A phenylalanine on a β-strand, with another two positions before it, marks this site on a B3-domain transcription factor from sunflower (Helianthus annuus). The binder is a 120-residue nanobody. Every verdict on binding here rests on computed structures and their interfaces, and nothing is measured.

Target: MTETSSSIREPSFCRHLNRADEFIMALPSDATTKLWGVYKAPTNVLIETDDGRKFIVYISEAKGMFFLFNGWSDVITHLGIIFGSFVIFTPLDSTRFKLTYFVNGLLI

Starting nanobody: QVQLQESGGGLVQPGGSLRLSCAASGSILSNAPMGWYRQAPGKQREQVATIDSKGEAYYADSVKGRFTISRDNAKNTVYLQMNSLKPEDTAVYYCNAFSFPSDDSPSSSWGQGTQVTVSS

Numbering runs sequentially along each chain, without an antibody scheme. At the start, binder P33, T50 and D52 gather around target F69, while CDR1 and CDR3 share target M65 and F67. Framework residues cover target F23. All edits are to the binder, and each mutant is compared with the parent sequence, the best design so far.

## Mutant 1

D52F+F100Y+D104H is predicted to impair binding severely. In the parent, CDR2's D52 rests on target F69. In CDR3, F100 has no steady partner, while D104 touches target P28 and hydrogen-bonds to target S29. Histidine would remove a negative charge near target D30, but the mutant finds no reliable pose, and the blame cannot be divided.

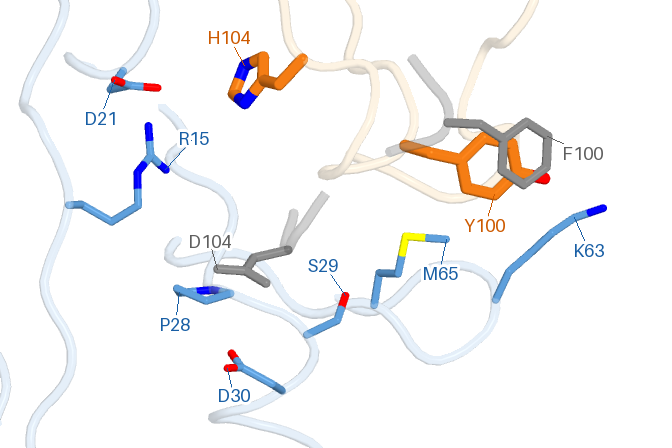
D104H and F100Y overlaid on the parent's pose near target P28, S29, D30 and M65, with old side chains gray, new ones orange and target residues blue. Dashes in these pictures mark polar contacts in a single prediction; some don't hold up in repeat predictions, and the text doesn't count them.

## Mutant 2

P33I+S53Y+F100D underperforms badly in silico. CDR1's P33 had nestled among target I24, S60, F67 and F69, and CDR2's S53 had hydrogen-bonded to the backbone of target E61. No dependable complex emerges. Losing the rigid proline or the compact serine could explain this, though the new charge at 100 may contribute.

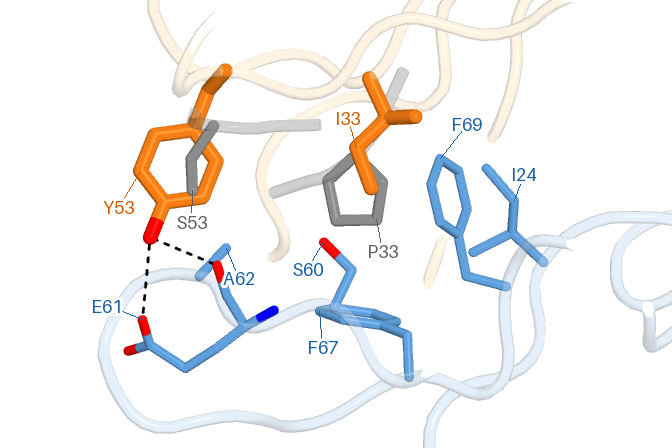
P33I and S53Y beside target I24, S60, E61, F67 and F69.

## Mutant 3

E56I leaves predicted binding about unchanged. This CDR2 glutamate has no steady contact, and isoleucine only grazes target F69, while binder D104 slips off target P28. A hydrophobic group seems to find little to bury here.

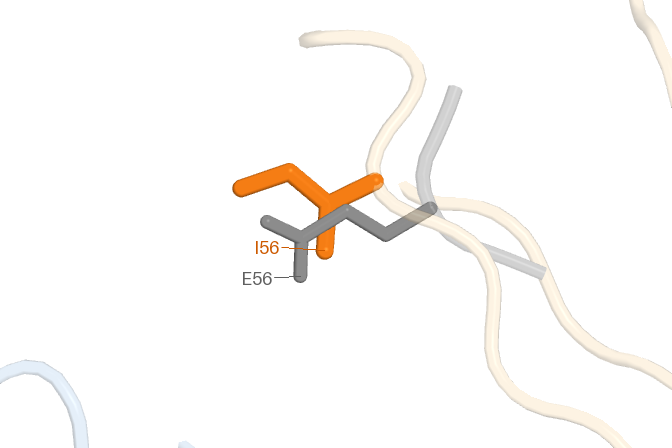
E56I, with no target residue close enough to be drawn.

## Mutant 4

S30E is expected to neither help nor hurt. The CDR1 serine's hydrogen bond to target K63 goes, as does a backbone bond between binder D104 and target S29. Glutamate could pair with the lysine, yet only brushes it and target A62.

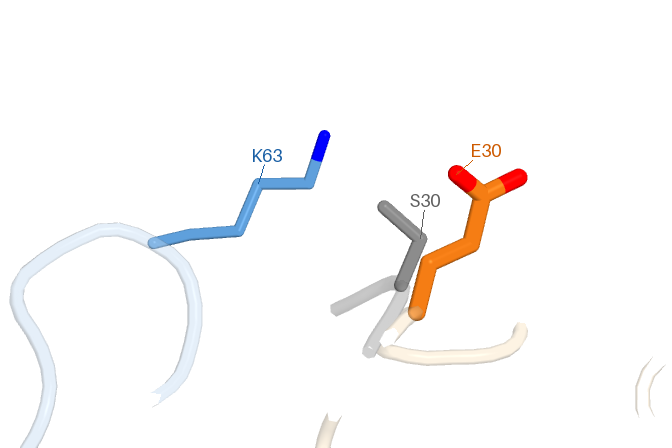
S30E next to target K63.

## Mutant 5

F100Y performs on a par with the parent sequence in silico. Neither ring holds a steady target contact. The added hydroxyl is therefore unlikely to explain mutant 1 by itself.

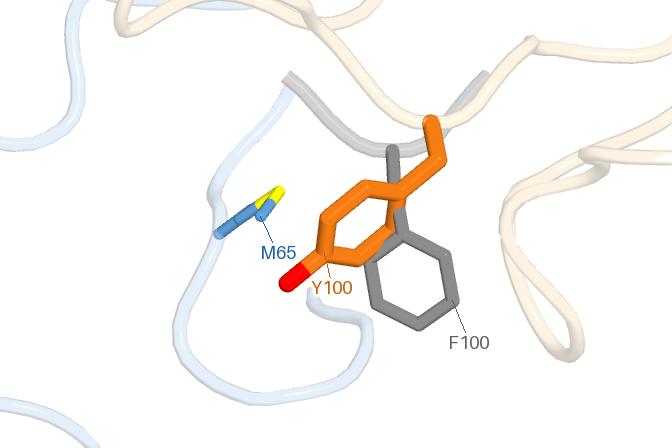
F100Y near target M65.

## Mutant 6

T50I+I51V+S108V is predicted to improve binding and becomes the parent sequence. In CDR2, I50 keeps threonine's contact with target F69 and extends to target N70, while position 51 still only skims F69. In CDR3, V108 sits on target A20 as serine did. Replacing hydroxyls with hydrocarbon plausibly suits these largely nonpolar partners, though the edits are not separated here. The gain comes despite binder S30 losing its bond to target K63 and binder D104 loosening from target P28 and S29.

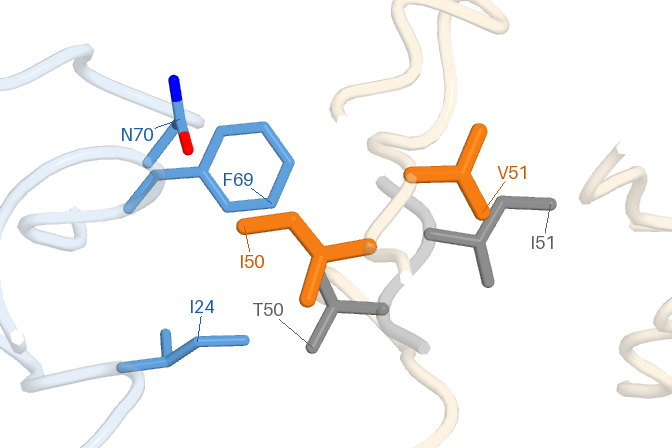
T50I and I51V with target I24, F69 and N70.

## Mutant 7

N31W is expected to give a weaker binder. The CDR1 asparagine lies just within reach of target E61 and A62, whereas tryptophan presses against target A62, K63 and M65. The extra contact does not pay, perhaps because the large ring fits this turn awkwardly.

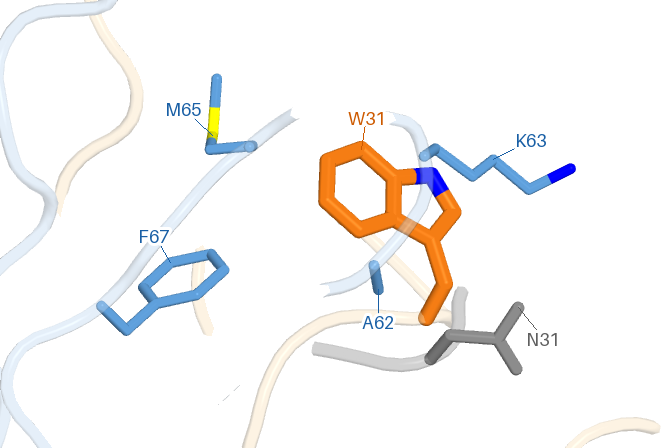
N31W against target A62, K63, M65 and F67.

## Mutant 8

I50T+S99V+V108P is expected to hurt greatly. T50 stays on target F69 and trades packing against target N70 for a hydrogen bond. CDR3 position 99 remains unengaged, and P108 still meets target A20. Binder S53 regains its bond to target E61, but binder Y58 leaves target Y58, and binder P106 leaves target A26 and F67. The new proline may distort CDR3, although it is not tested alone.

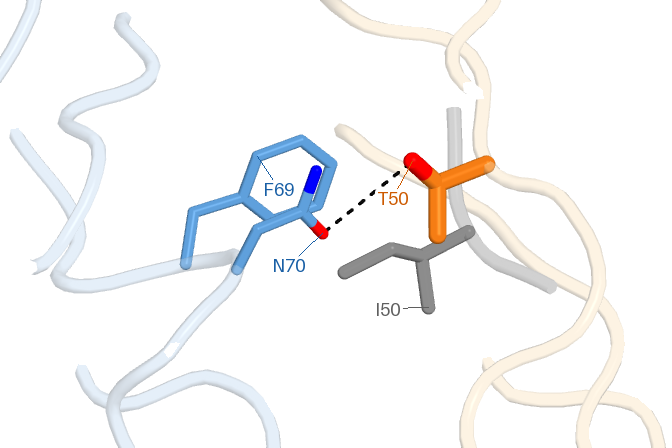
I50T beside target F69 and N70.

## Mutant 9

I50T alone is predicted to impair binding. Threonine retains target F69 but no longer packs against target N70, and framework W110 loses target F23. This reversal supports isoleucine as a contributor to mutant 6, probably by filling the space more fully.

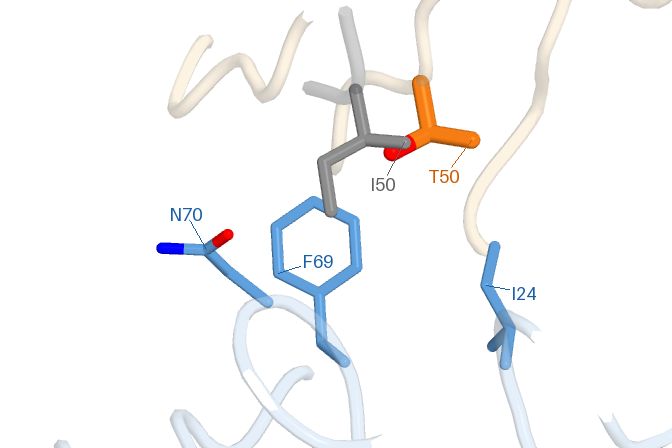
I50T among target I24, F69 and N70.

## Mutant 10

With S30Q+D52T+P106S, a much weaker binder is expected. In the parent, S30 is marginal, D52 lies on target F69, and CDR3's P106 spans target A26, M65 and F67. The mutant has no credible pose. A flexible, polar serine may be a poor substitute on that hydrophobic patch, but the other edits could also be responsible.

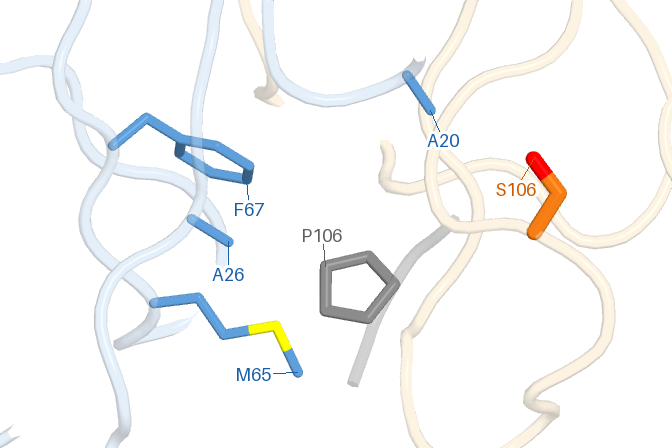
P106S overlaid on the parent's pose, with target A20, A26, M65 and F67.

## Mutant 11

S30Y underperforms in silico. Like serine, tyrosine makes only glancing contact with target A62 and K63, and binder D104 even gains a backbone hydrogen bond to target S29. The contacts do not explain the decline.

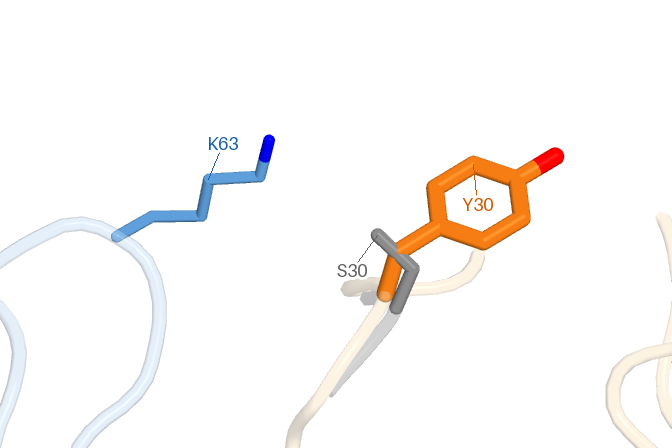
S30Y near target K63.

## Mutant 12

Y58L is predicted to impair binding sharply. The binder's CDR2 tyrosine lies against target Y58, F69 and N70, and with leucine the complex can no longer be placed with confidence. This single edit suggests that the surface needs a broad aromatic side chain, and that hydrophobicity alone is insufficient.

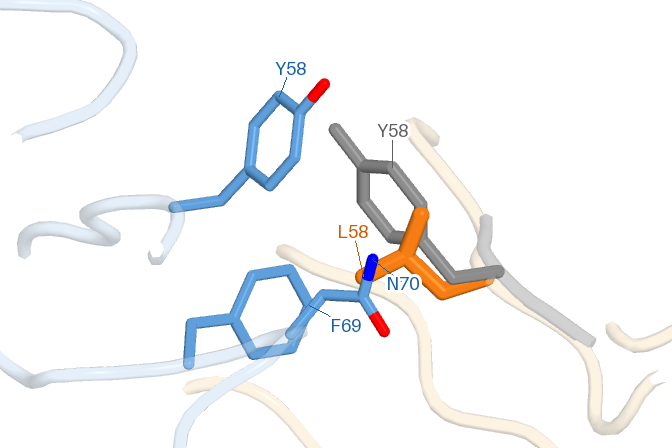
Binder Y58L overlaid on the parent's pose, with target Y58, F69 and N70.

## Mutant 13

D52F+N96I+P106V falls far below the parent sequence in silico. It alters D52 on target F69, CDR3's N96 at the fringe of target I24, and P106 on target A26, M65 and F67. All become more hydrophobic, yet no trustworthy pose results. Positions 52 and 106 are again suspects, with neither isolated.

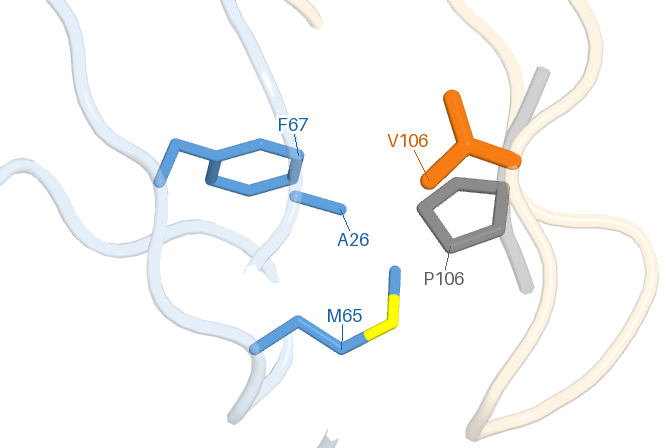
P106V with target A26, M65 and F67.

## Mutant 14

A32V+I50L+P101K is expected to hurt substantially. Beforehand, CDR1's A32 lightly touches target A62 and F67, I50 covers target F69 and N70, and CDR3's P101 leans on target M65. Afterwards the pose is uncertain. Added bulk, altered branching or a lysine near target K63 could each be at fault.

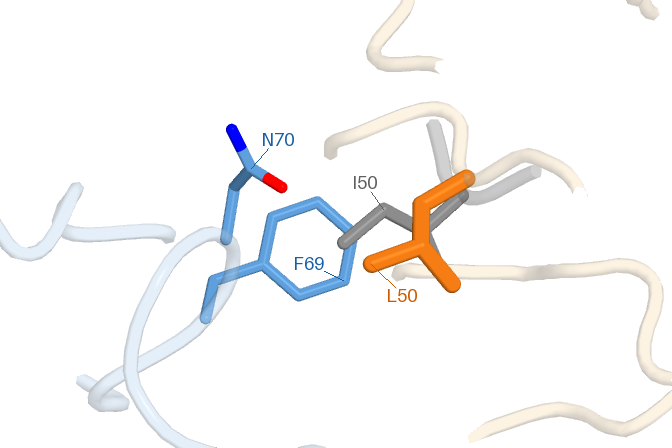
I50L beside target F69 and N70.

## Mutant 15

E56R outperforms in silico and is carried forward. Glutamate merely grazed target F69, whereas arginine hydrogen-bonds to the backbone of target I59. Its long, donor-rich side chain can probably satisfy a backbone carbonyl, which neither glutamate nor the isoleucine of mutant 3 can do.

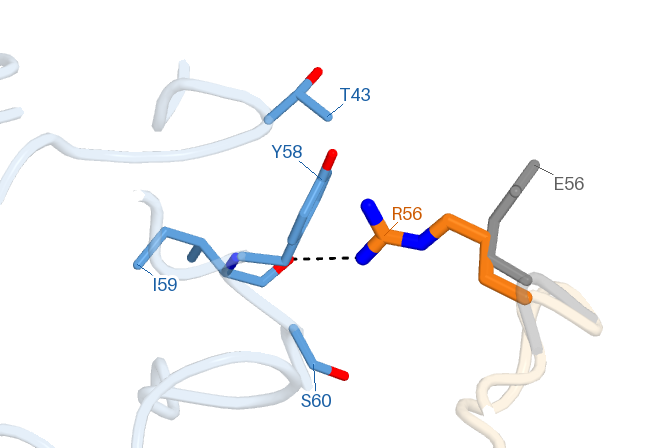
E56R with target T43, Y58, I59 and S60.

## Mutant 16

I50T, now alongside R56, is expected to give a far weaker binder. Once more target F69 is retained and the packing on target N70 disappears. The direction matches mutant 9, though the contacts do not show why the penalty is larger.

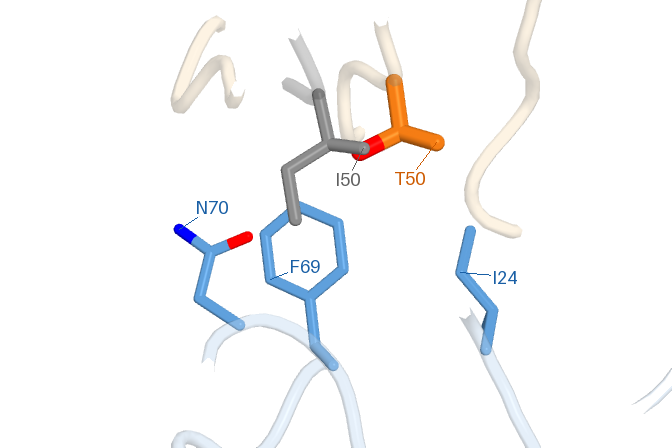
I50T near target I24, F69 and N70.

## Mutant 17

F98L is predicted to improve binding and joins the parent sequence. The smaller CDR3 side chain keeps target F67 and releases target I24. Binder F100 now reaches target A62, framework Q47 hydrogen-bonds to target N70, and binder S53 bonds to the target E61 backbone. Meanwhile binder L29 withdraws from target A62 and F67, and binder A32 from F67. Less bulk may let the surrounding loops settle more favorably.

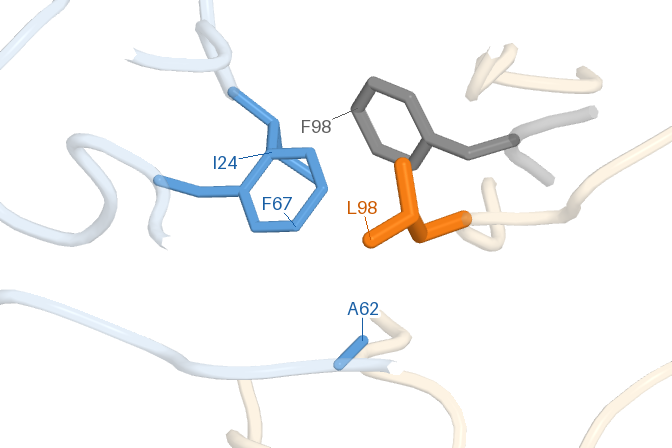
F98L among target I24, A62 and F67.

## Mutant 18

I50T+Y58R+S99T is expected to hurt. T50 stays on target F69 and hydrogen-bonds to target N70, while position 99 remains without a partner. Binder R58 abandons target Y58 and F69, lying along target N70 and G71 and forming a salt bridge with target D74. Among other shifts, binder Q47 loses target F23 and its bond to N70, and binder V108 loses target I24. The new polar links apparently fail to repay the lost packing.

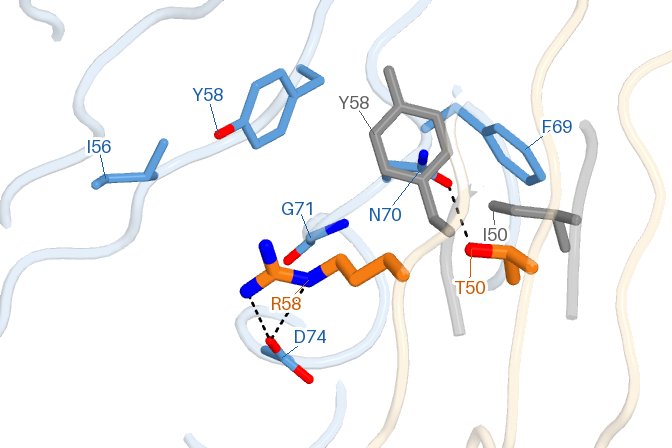
Binder Y58R and I50T with target Y58, F69, N70, G71 and D74.

## Mutant 19

M34V+V51I+Y58R is predicted to impair binding heavily. CDR1 position 34 has no steady contact either way, and position 51 loses its faint touch on target F69. Binder R58 keeps only target Y58, with no salt bridge. Losing the tyrosine's hold on target F69 and N70 is a likely cause, consistent with mutant 12, though the other edits may disturb the nanobody's core.

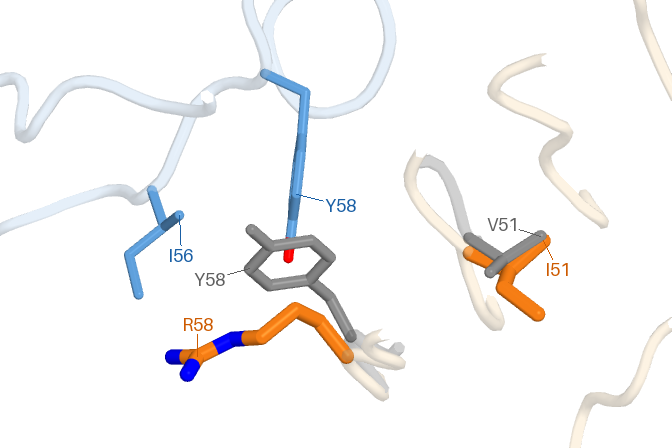
Binder Y58R and V51I near target I56 and Y58, with the parent overlaid on the mutant's pose.

## What the target wants

The best design is mutant 17, carrying T50I+I51V+E56R+F98L+S108V. Its modelled interface is confident, and it is expected to be a much stronger binder than the start.

Final nanobody: QVQLQESGGGLVQPGGSLRLSCAASGSILSNAPMGWYRQAPGKQREQVAIVDSKGRAYYADSVKGRFTISRDNAKNTVYLQMNSLKPEDTAVYYCNALSFPSDDSPSVSWGQGTQVTVSS

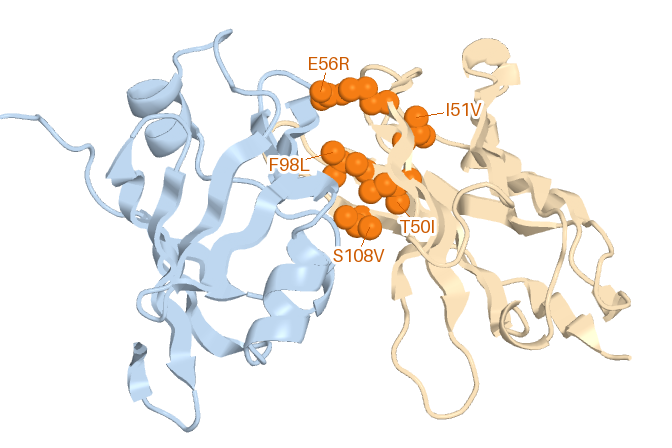
The final complex, with the target pale blue, the binder pale orange and side chains that differ from the start as orange spheres.

The predictions favor close packing over target F69 and N70, with isoleucine at binder position 50 and tyrosine at 58. They favor a long hydrogen-bond donor, arginine, at binder 56 for the target I59 backbone, and leucine over phenylalanine at binder 98 against target F67.

Binder P33 and D52 on target F69, S53 at the target E61 backbone, and P106 on target M65 and F67 seem worth keeping, although they were changed only in combinations. Binder F100 covers target A62, K63 and F67, and V108 rests on target I24. Framework Y37, R45, Q47 and W110 surround target F23, but were never varied.

The predictions disfavor threonine at binder 50, loss of the aromatic ring at 58, and bulky aromatics at 30 or 31. A new salt bridge or a wider contact is not enough by itself, particularly if it costs packing around target F69 and N70.